# Nanobody replacements against endoribonuclease YbeY

Target, endoribonuclease YbeY from Alphaproteobacteria: MIKINFFVKSNNWSRRINKVKKIANQVMKQKNYLNFNKNINYHLNIILINDVKMKKLNLKFKQTNKTTDVLTFVSSIEDRNFKQNKFCDIFLSAETIKLDSSINKINFYNHFTHLLIHSFLHINGYMHKKIKDFIKMQKIEIKILNKMGIKNPYLVQ

Starting nanobody, numbered sequentially like the target: EVQLLESGGGLVQPGGSLRLSCAASGRTSSIWAIGWFRQAPGKGREFVATIYWEVGVTYYGDSVKGRFTISRDNSKNTAYLQMNSLRAEDTAVYYCAAKTGPFSSPYDSAKYDYWGQGTQVTVSS

Co-folded model of the target and the binder:
């Protein structure tokens, strides 16, 4: 079971939320590449914030899984039936995404899509390990993005 | 070294309302979340509600969803639990709890670092 919840905590996302939800649904059509374990119940919380809140979270809680424009936290709980439940909080800042997409000359929503795929792969164990895992993660990201009509973000000119 | 002080418990008739307060003191800058749990006689602790302190994301237990509202006032370092449409099965000792540092499992009482003393809520005719 994979459940995705959205929390809009900044006005910068209010007019974007319908497209954000559509993108998440499209990414989940590619879930077979995202390494979700069928024996784990996933509770994926997409928490849409601004730079003020993101800076406070960064300053207050130096994250162990730091990325440039997203913060991701994962906890696991075994339920009464010995099934694992993964609770995943993914914080994304509209202003940081807008800035980074502008610098790299890419569409805001294409960058958002990449960050979402990246976060889901992080949740599923990529980036914990070696350079080989990082390269494997990038290949998966590129494949999913290509299926969605998005140019490879790692080929910057 | 976070201290939590609950208040606002008491006796109320079915269908009534109460507002619980959880005042936090000490090293409150490290608080990630404040939650409410309850324990009825002879039962374990049940998750009621949690609020993430900085971002205001809220989570509710299934038995209270739609009736209870958690909120906070960061300037007073206080979380509130507004309890409406109270029922006899809501009778319990209500505890507030604080999580310092990040987590994503607000339902799990074992993850919370600091606990208040509890406040009794009794719903009776």
């Amino acid at each position: 079971m994979i459940k995705i919840n959205f929390f809009v905590k900044s006005n910068n996302w209010s007019r974007r939320i319908n497209k954000v939800k559509k993108i998440a649904n499209q990414v989940m059509k590619q879930k077979n590449y995202l390494n979700f374990n069928k024996n784990i119940n996933y509770h994926l919380n997409i928490i849409l914030i601004n730079d003020v809140k993101m800076k406070k979270l960064n300053l207050k809680f130096k994250q162990t899984n730091k990325t440039t424009d997203v913060l991701t936290f994962v906890s696991s709980i075994e339920d009464r039936n010995f099934k694992q439940n993964k609770f995943c909080d993914i914080f994304l800042s509209a202003e940081t995404i807008k800035l980074d997409s502008s610098i790299n000359k890419i569409n805001f929503y294409n960058h958002f899509t990449h960050l979402l795929i990246h976060s889901f792969l992080h949740i599923n164990g990529y980036m914990h390990k070696k350079i080989k895992d990082f390269i494997k993660m990038q290949k998966i990201e590129i494949k999913i993005l290509n299926k969605m009509g998005i140019k490879n973000p790692y080929l910057v000119q | 070294e976070v201290q939590l002080l609950e208040s606002g418990g008491g006796l109320v008739q079915p269908g009534g309302s109460l507002r619980l307060s959880c005042a936090a003191s000490g090293r409150t800058s490290s608080i990630w979340a404040i939650g409410w749990f309850r324990q009825a006689p002879g039962k374990g602790r049940e998750f009621v509600a949690t609020i993430y302190w900085e971002v205001g994301v809220t989570y509710y237990g299934d038995s209270v969803k739609g009736r209870f509202t958690i909120s906070r006032d960061n300037s007073k370092n206080t979380a509130y639990l507004q309890m409406n449409s109270l029922r006899a099965e809501d009778t319990a000792v209500y505890y507030c709890a604080a999580k310092t540092g990040p987590f994503s499992s607000p339902y799990d009482s074992a993850k919370y670092d600091y606990w208040g003393q509890g406040t009794q809520v009794t719903v009776s005719s």

All structures and binding effects here are predictions, and experiments might show otherwise.

## Y to R at position 59, G to L at position 101

Problem: How do R59 in CDR2 and L101 in CDR3 compare with the starting nanobody, our first reference?

Solution: Predicted binding is reduced. Binder Y59 hydrogen-bonds to target N45 and D89, while G101 has no lasting contact. The mutant cannot be placed reliably, so lost tyrosine bonds are only one possible cause.

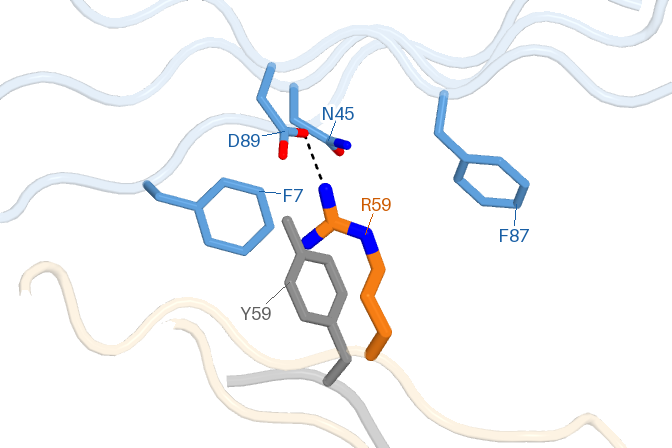
Y to R at position 59 near target F7, N45, F87 and D89, with the old side chain gray, the new orange and target residues blue. Each close-up shows one of several predicted models, with close polar atoms joined by dashes; some don't hold up in repeat predictions, and the text doesn't count them.

## W to S at position 32, G to S at position 101

Problem: What does serine do at these CDR1 and CDR3 sites?

Solution: It reduces predicted binding, leaving the pose uncertain. Binder W32 rests against target L57, F61, F73 and F91. Serine is probably too small and polar for that hydrophobic patch, though replacing the noncontacting G101 may also matter.

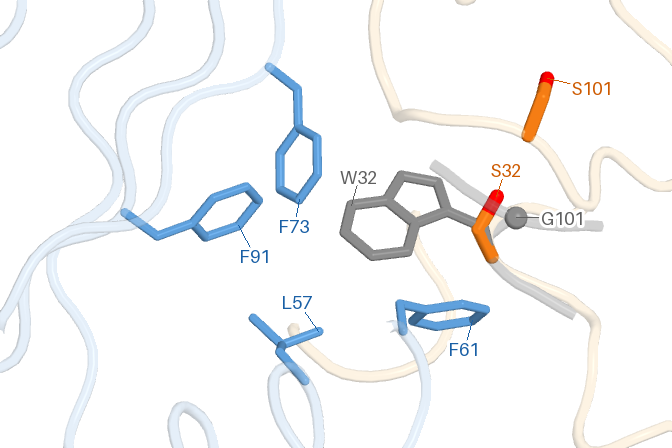
Serines 32 and 101 overlaid on the reference pose, with target L57, F61, F73 and F91.

## Y to F at position 52, P to S at position 102

Problem: What follows from F52 in CDR2 with S102 in CDR3?

Solution: Predicted binding is reduced, and no dependable pose emerges. Binder Y52 touches target D89 and F91 and hydrogen-bonds to D89 in a way phenylalanine cannot. Binder P102 meets target F61 and F73, which may suit serine less. Either replacement could be responsible.

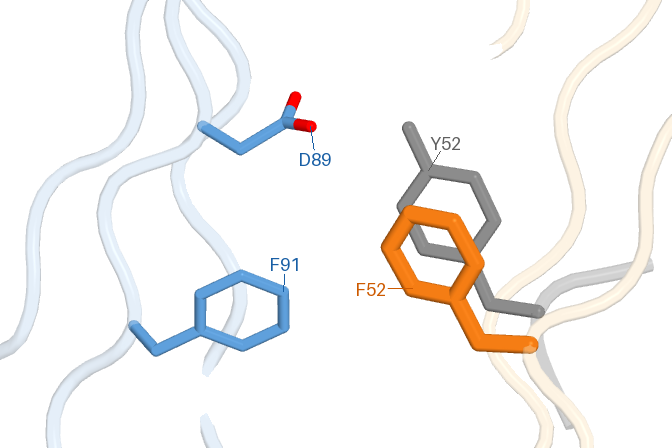
Y to F at position 52, beside target D89 and F91.

## T to I at position 58

Problem: How does this CDR2 replacement fare alone?

Solution: The mutant has reduced predicted binding and no reliable placement. Binder T58 makes no consistent target contact, so the contacts do not explain this result.

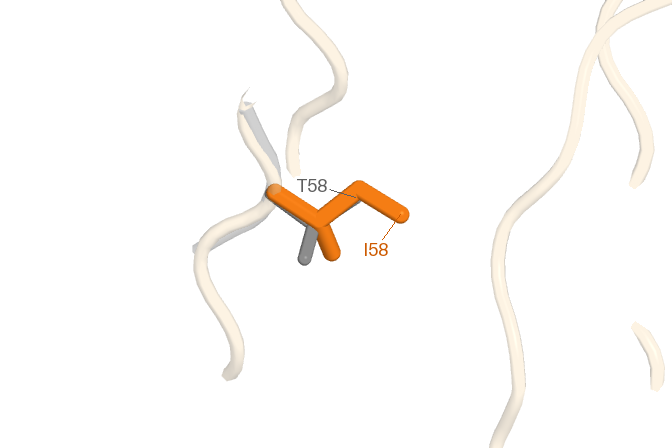
T to I at position 58, with no target residue near enough to draw.

## Y to W at position 52, E to S at position 54

Problem: What happens when these CDR2 residues change together?

Solution: Predicted binding is reduced, with the pose unresolved. Tryptophan lacks the hydroxyl that binder Y52 offers target D89. Binder E54 lies against target K56 and L57 and forms a salt bridge with K60, which neutral serine cannot. Either loss might contribute.

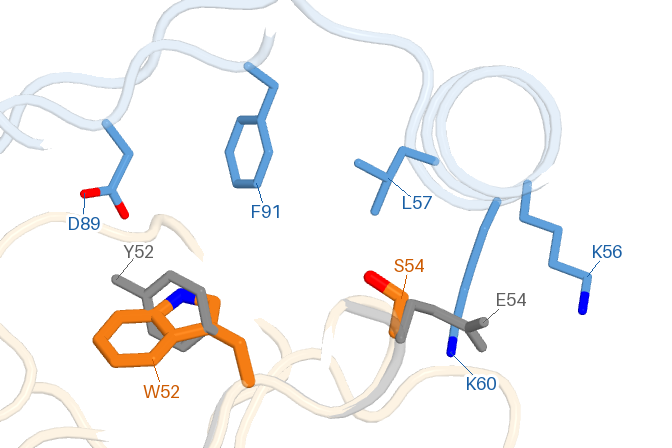
Tryptophan 52 and serine 54 overlaid on the reference pose, with target K56, L57, K60, D89 and F91.

## P to W at position 106, K to R at position 111

Problem: What is the effect of this CDR3 pair?

Solution: Predicted binding is greatly improved, and the mutant becomes the reference. Neither original residue has a stable target contact. Binder W106 now meets target F87, R111 still makes no lasting contact, and binder Y59 settles against target N45. The aromatic pairing may help, but neither replacement is tested alone.

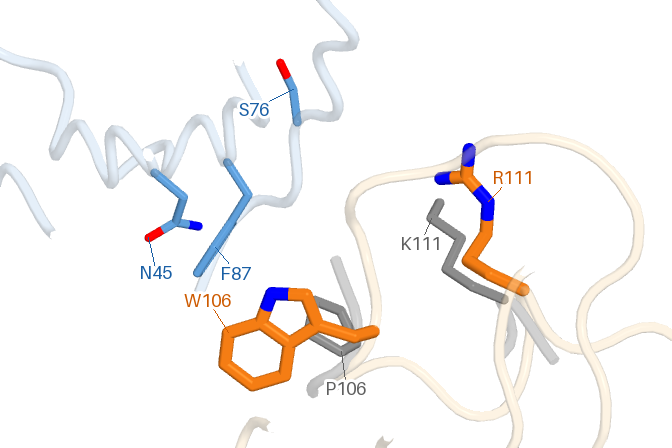
P to W at position 106 and K to R at position 111, with target N45, S76 and F87.

## V to I at position 57, Y to V at position 59

Problem: How do these CDR2 replacements compare with the new reference?

Solution: They sharply reduce predicted binding and yield no trustworthy pose. Binder V57 fits against target F7, K9 and I47, while Y59 touches target F7 and N45 and hydrogen-bonds to N45 and D89. Isoleucine may crowd the first site, and valine cannot supply those bonds at the second.

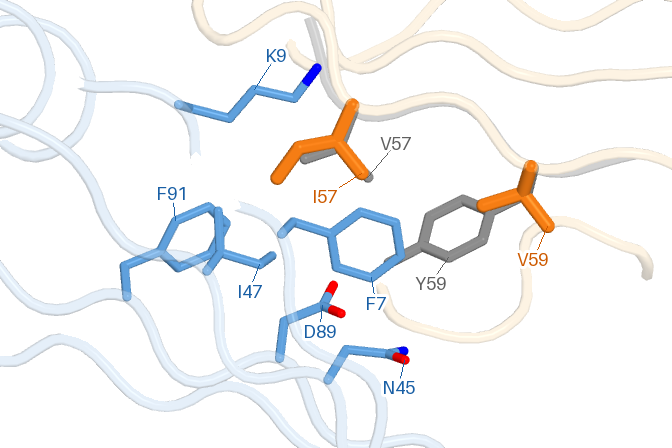
Isoleucine 57 and valine 59 overlaid on the reference pose, with target F7, K9, N45, I47, D89 and F91.

## V to L at position 57, S to R at position 104

Problem: What does L57 in CDR2 do alongside R104 in CDR3?

Solution: Predicted binding is strongly reduced, and the placement is unclear. Binder S104 touches target F87 and hydrogen-bonds to the S75 side chain and the S75 and F87 backbones. Arginine may be too long there, or leucine may fit poorly where valine meets target F7, K9 and I47.

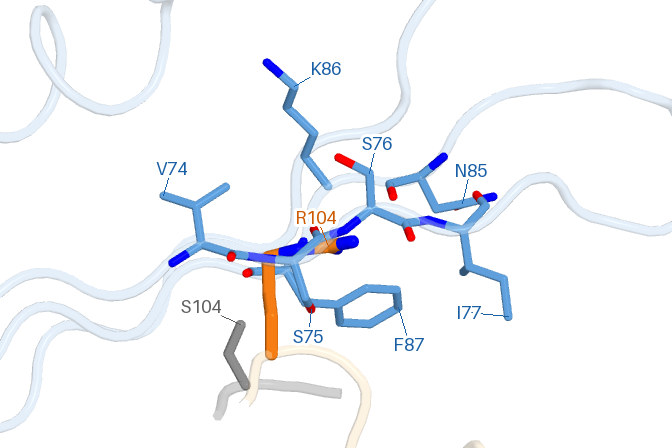
S to R at position 104 overlaid on the reference pose, near target S75, I77 and F87.

## P to Y at position 102, Y to I at position 107

Problem: How does the nanobody respond to these CDR3 replacements?

Solution: Its predicted binding is much reduced, without a convincing pose. Binder P102 sits against target F61 and F73, and binder Y107 against target I77 and F87. Losing proline's compact rigidity or the aromatic ring at 107 could account for this.

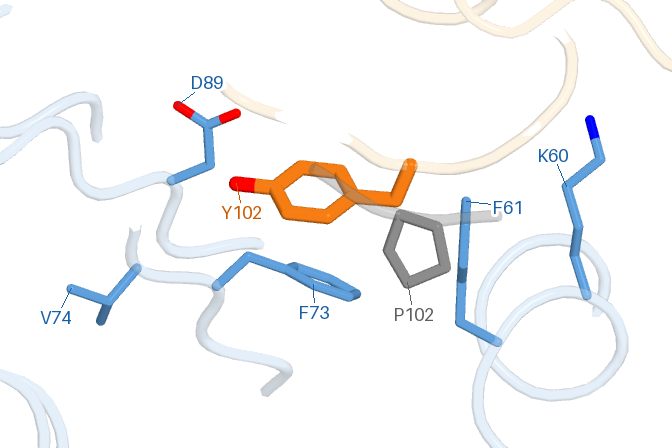
P to Y at position 102, near target K60, F61 and F73.

## T to N at position 58, D to P at position 108

Problem: What comes of N58 in CDR2 with P108 in CDR3?

Solution: Predicted binding is markedly reduced, and the pose is in doubt. Binder T58 only grazes target F7, and binder D108 only brushes target I77. Such faint contacts explain little, though proline might distort the loop.

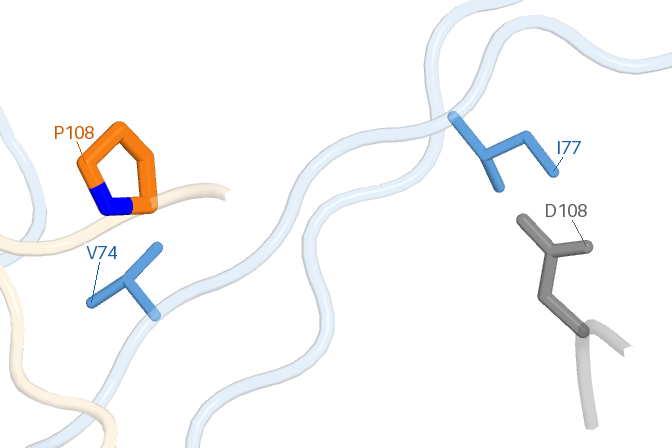
D to P at position 108 overlaid on the reference pose, with target V74 and I77.

## S to T at position 104, Y to F at position 107

Problem: What results from adding a methyl group and removing a hydroxyl in CDR3?

Solution: Predicted binding is improved, making this mutant the reference. Binder T104 keeps serine's hydrogen bonds and F87 contact and also reaches target F73, C88 and D89. Binder F107 still meets target I77 and F87. Threonine's methyl plausibly fills spare room, but the pair shares the credit.

Elsewhere, binder E54 gains packing against target K60, while binder Y59 loses its bond to target D89 and binder W106 its contact with target F87.

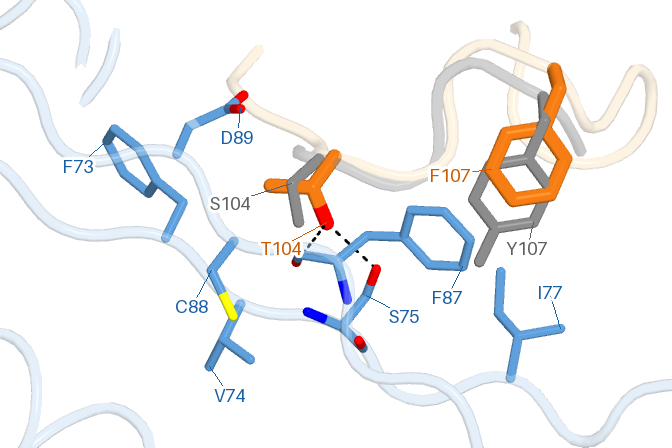
Threonine 104 and phenylalanine 107, with target F73, S75, I77, F87, C88 and D89.

## Y to S at position 59

Problem: What happens when this CDR2 residue keeps a hydroxyl but loses its ring?

Solution: Predicted binding is greatly reduced, with no reliable pose. Binder Y59 leans on target F7 and hydrogen-bonds to N45. Serine is probably too short for either role. The earlier arginine and valine mutants also fit a preference for tyrosine.

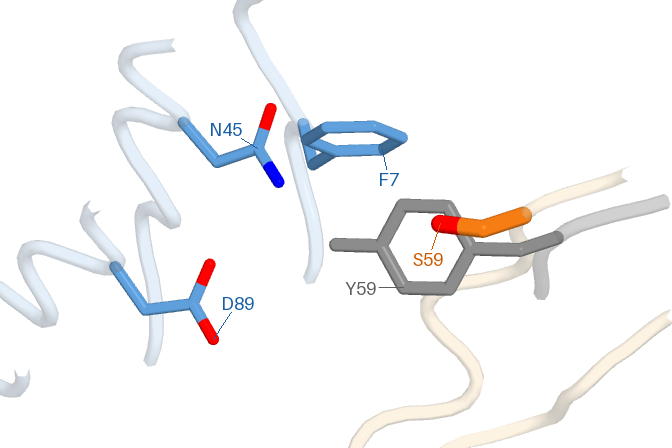
Y to S at position 59, with target F7, N45 and D89.

## V to I at position 57

Problem: What does this CDR2 replacement do by itself?

Solution: It strongly reduces predicted binding. Binder I57 retains valine's contacts with target F7 and I47 but not K9. Binder Y52 loses packing against target D89 and F91, and binder I31 its backbone bond to target K60, although binder T104 gains one to target S75. The extra bulk seems to shift the interface, consistent with the earlier isoleucine and leucine mutants.

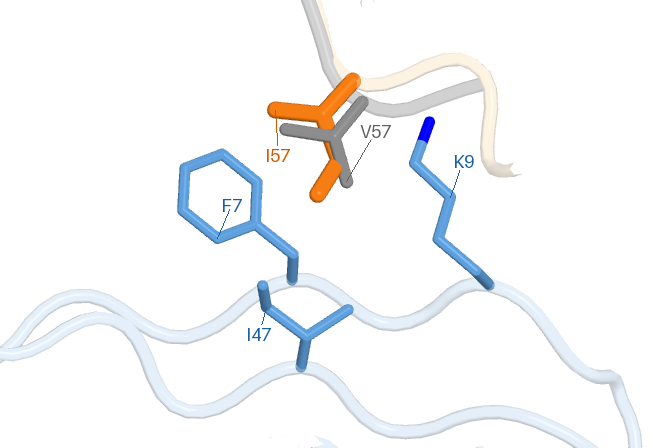
V to I at position 57, with target F7, K9 and I47.

## I to T at position 31

Problem: How does a polar side chain fare at this CDR1 site?

Solution: Predicted binding is reduced. The backbone of binder I31 hydrogen-bonds to target K60, whereas T31 merely skims target F61. Binder T104 also loses contact with target C88. Since the lost bond uses the backbone, isoleucine may help by positioning the loop.

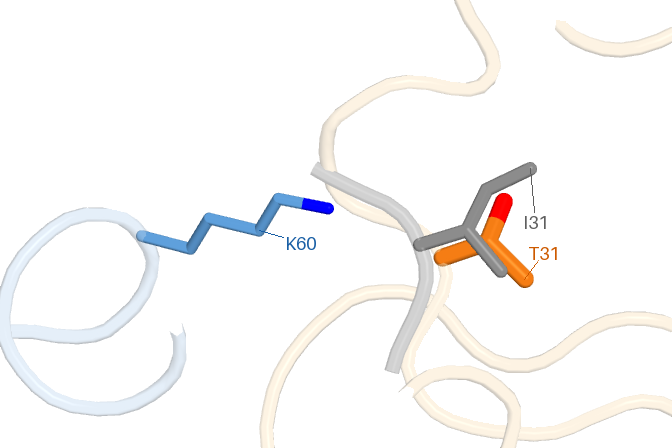
I to T at position 31, beside target K60.

## S to V at position 105

Problem: How does a nonpolar side chain fare at this CDR3 site?

Solution: Predicted binding is improved, and this mutant becomes the reference. Binder S105 has only glancing contact with target S75 and I77, while V105 nestles against both and reaches F87. Its branched side chain likely suits this largely hydrophobic surface.

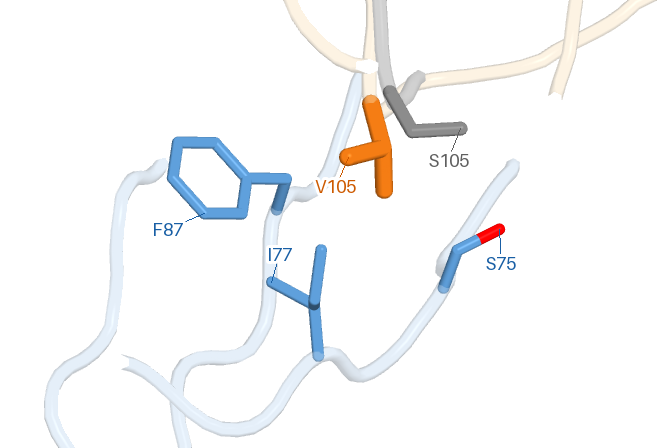
S to V at position 105, with target S75, I77 and F87.

## The final design

The best design carries T104, V105, W106, F107 and R111. Its predicted binding is greatly improved over the start, with a confidently modelled interface.

Final nanobody: EVQLLESGGGLVQPGGSLRLSCAASGRTSSIWAIGWFRQAPGKGREFVATIYWEVGVTYYGDSVKGRFTISRDNSKNTAYLQMNSLRAEDTAVYYCAAKTGPFTVWFDSARYDYWGQGTQVTVSS

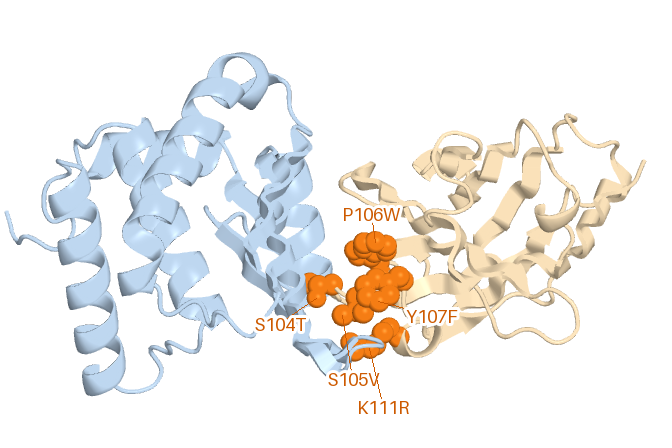
The final complex, with the target pale blue, the binder pale orange and side chains that differ from the start as orange spheres.

## What this target wants from a binder

In CDR3, the predictions favor a small hydroxyl-bearing residue at 104, bonding to target S75 and F87, with nonpolar V105 and aromatic F107 covering target I77 and F87. W106 and R111 help as a pair, though neither has a steady final contact.

The favored design also keeps binder W32 and P102 on the hydrophobic patch around target F73, and binder V55 against target I49, L57 and F91. Binder Y52 offers a hydroxyl to target D89, and acidic E54 pairs with target K56 and K60. These roles rest on modelled contacts and, except for the untested V55, paired replacements.

Single replacements give firmer guidance, favoring binder I31, compact V57, T58 and aromatic Y59. The predictions argue against added bulk at 57, a short side chain at 59, threonine at 31 and isoleucine at 58, even though T58 has almost no contact with the target.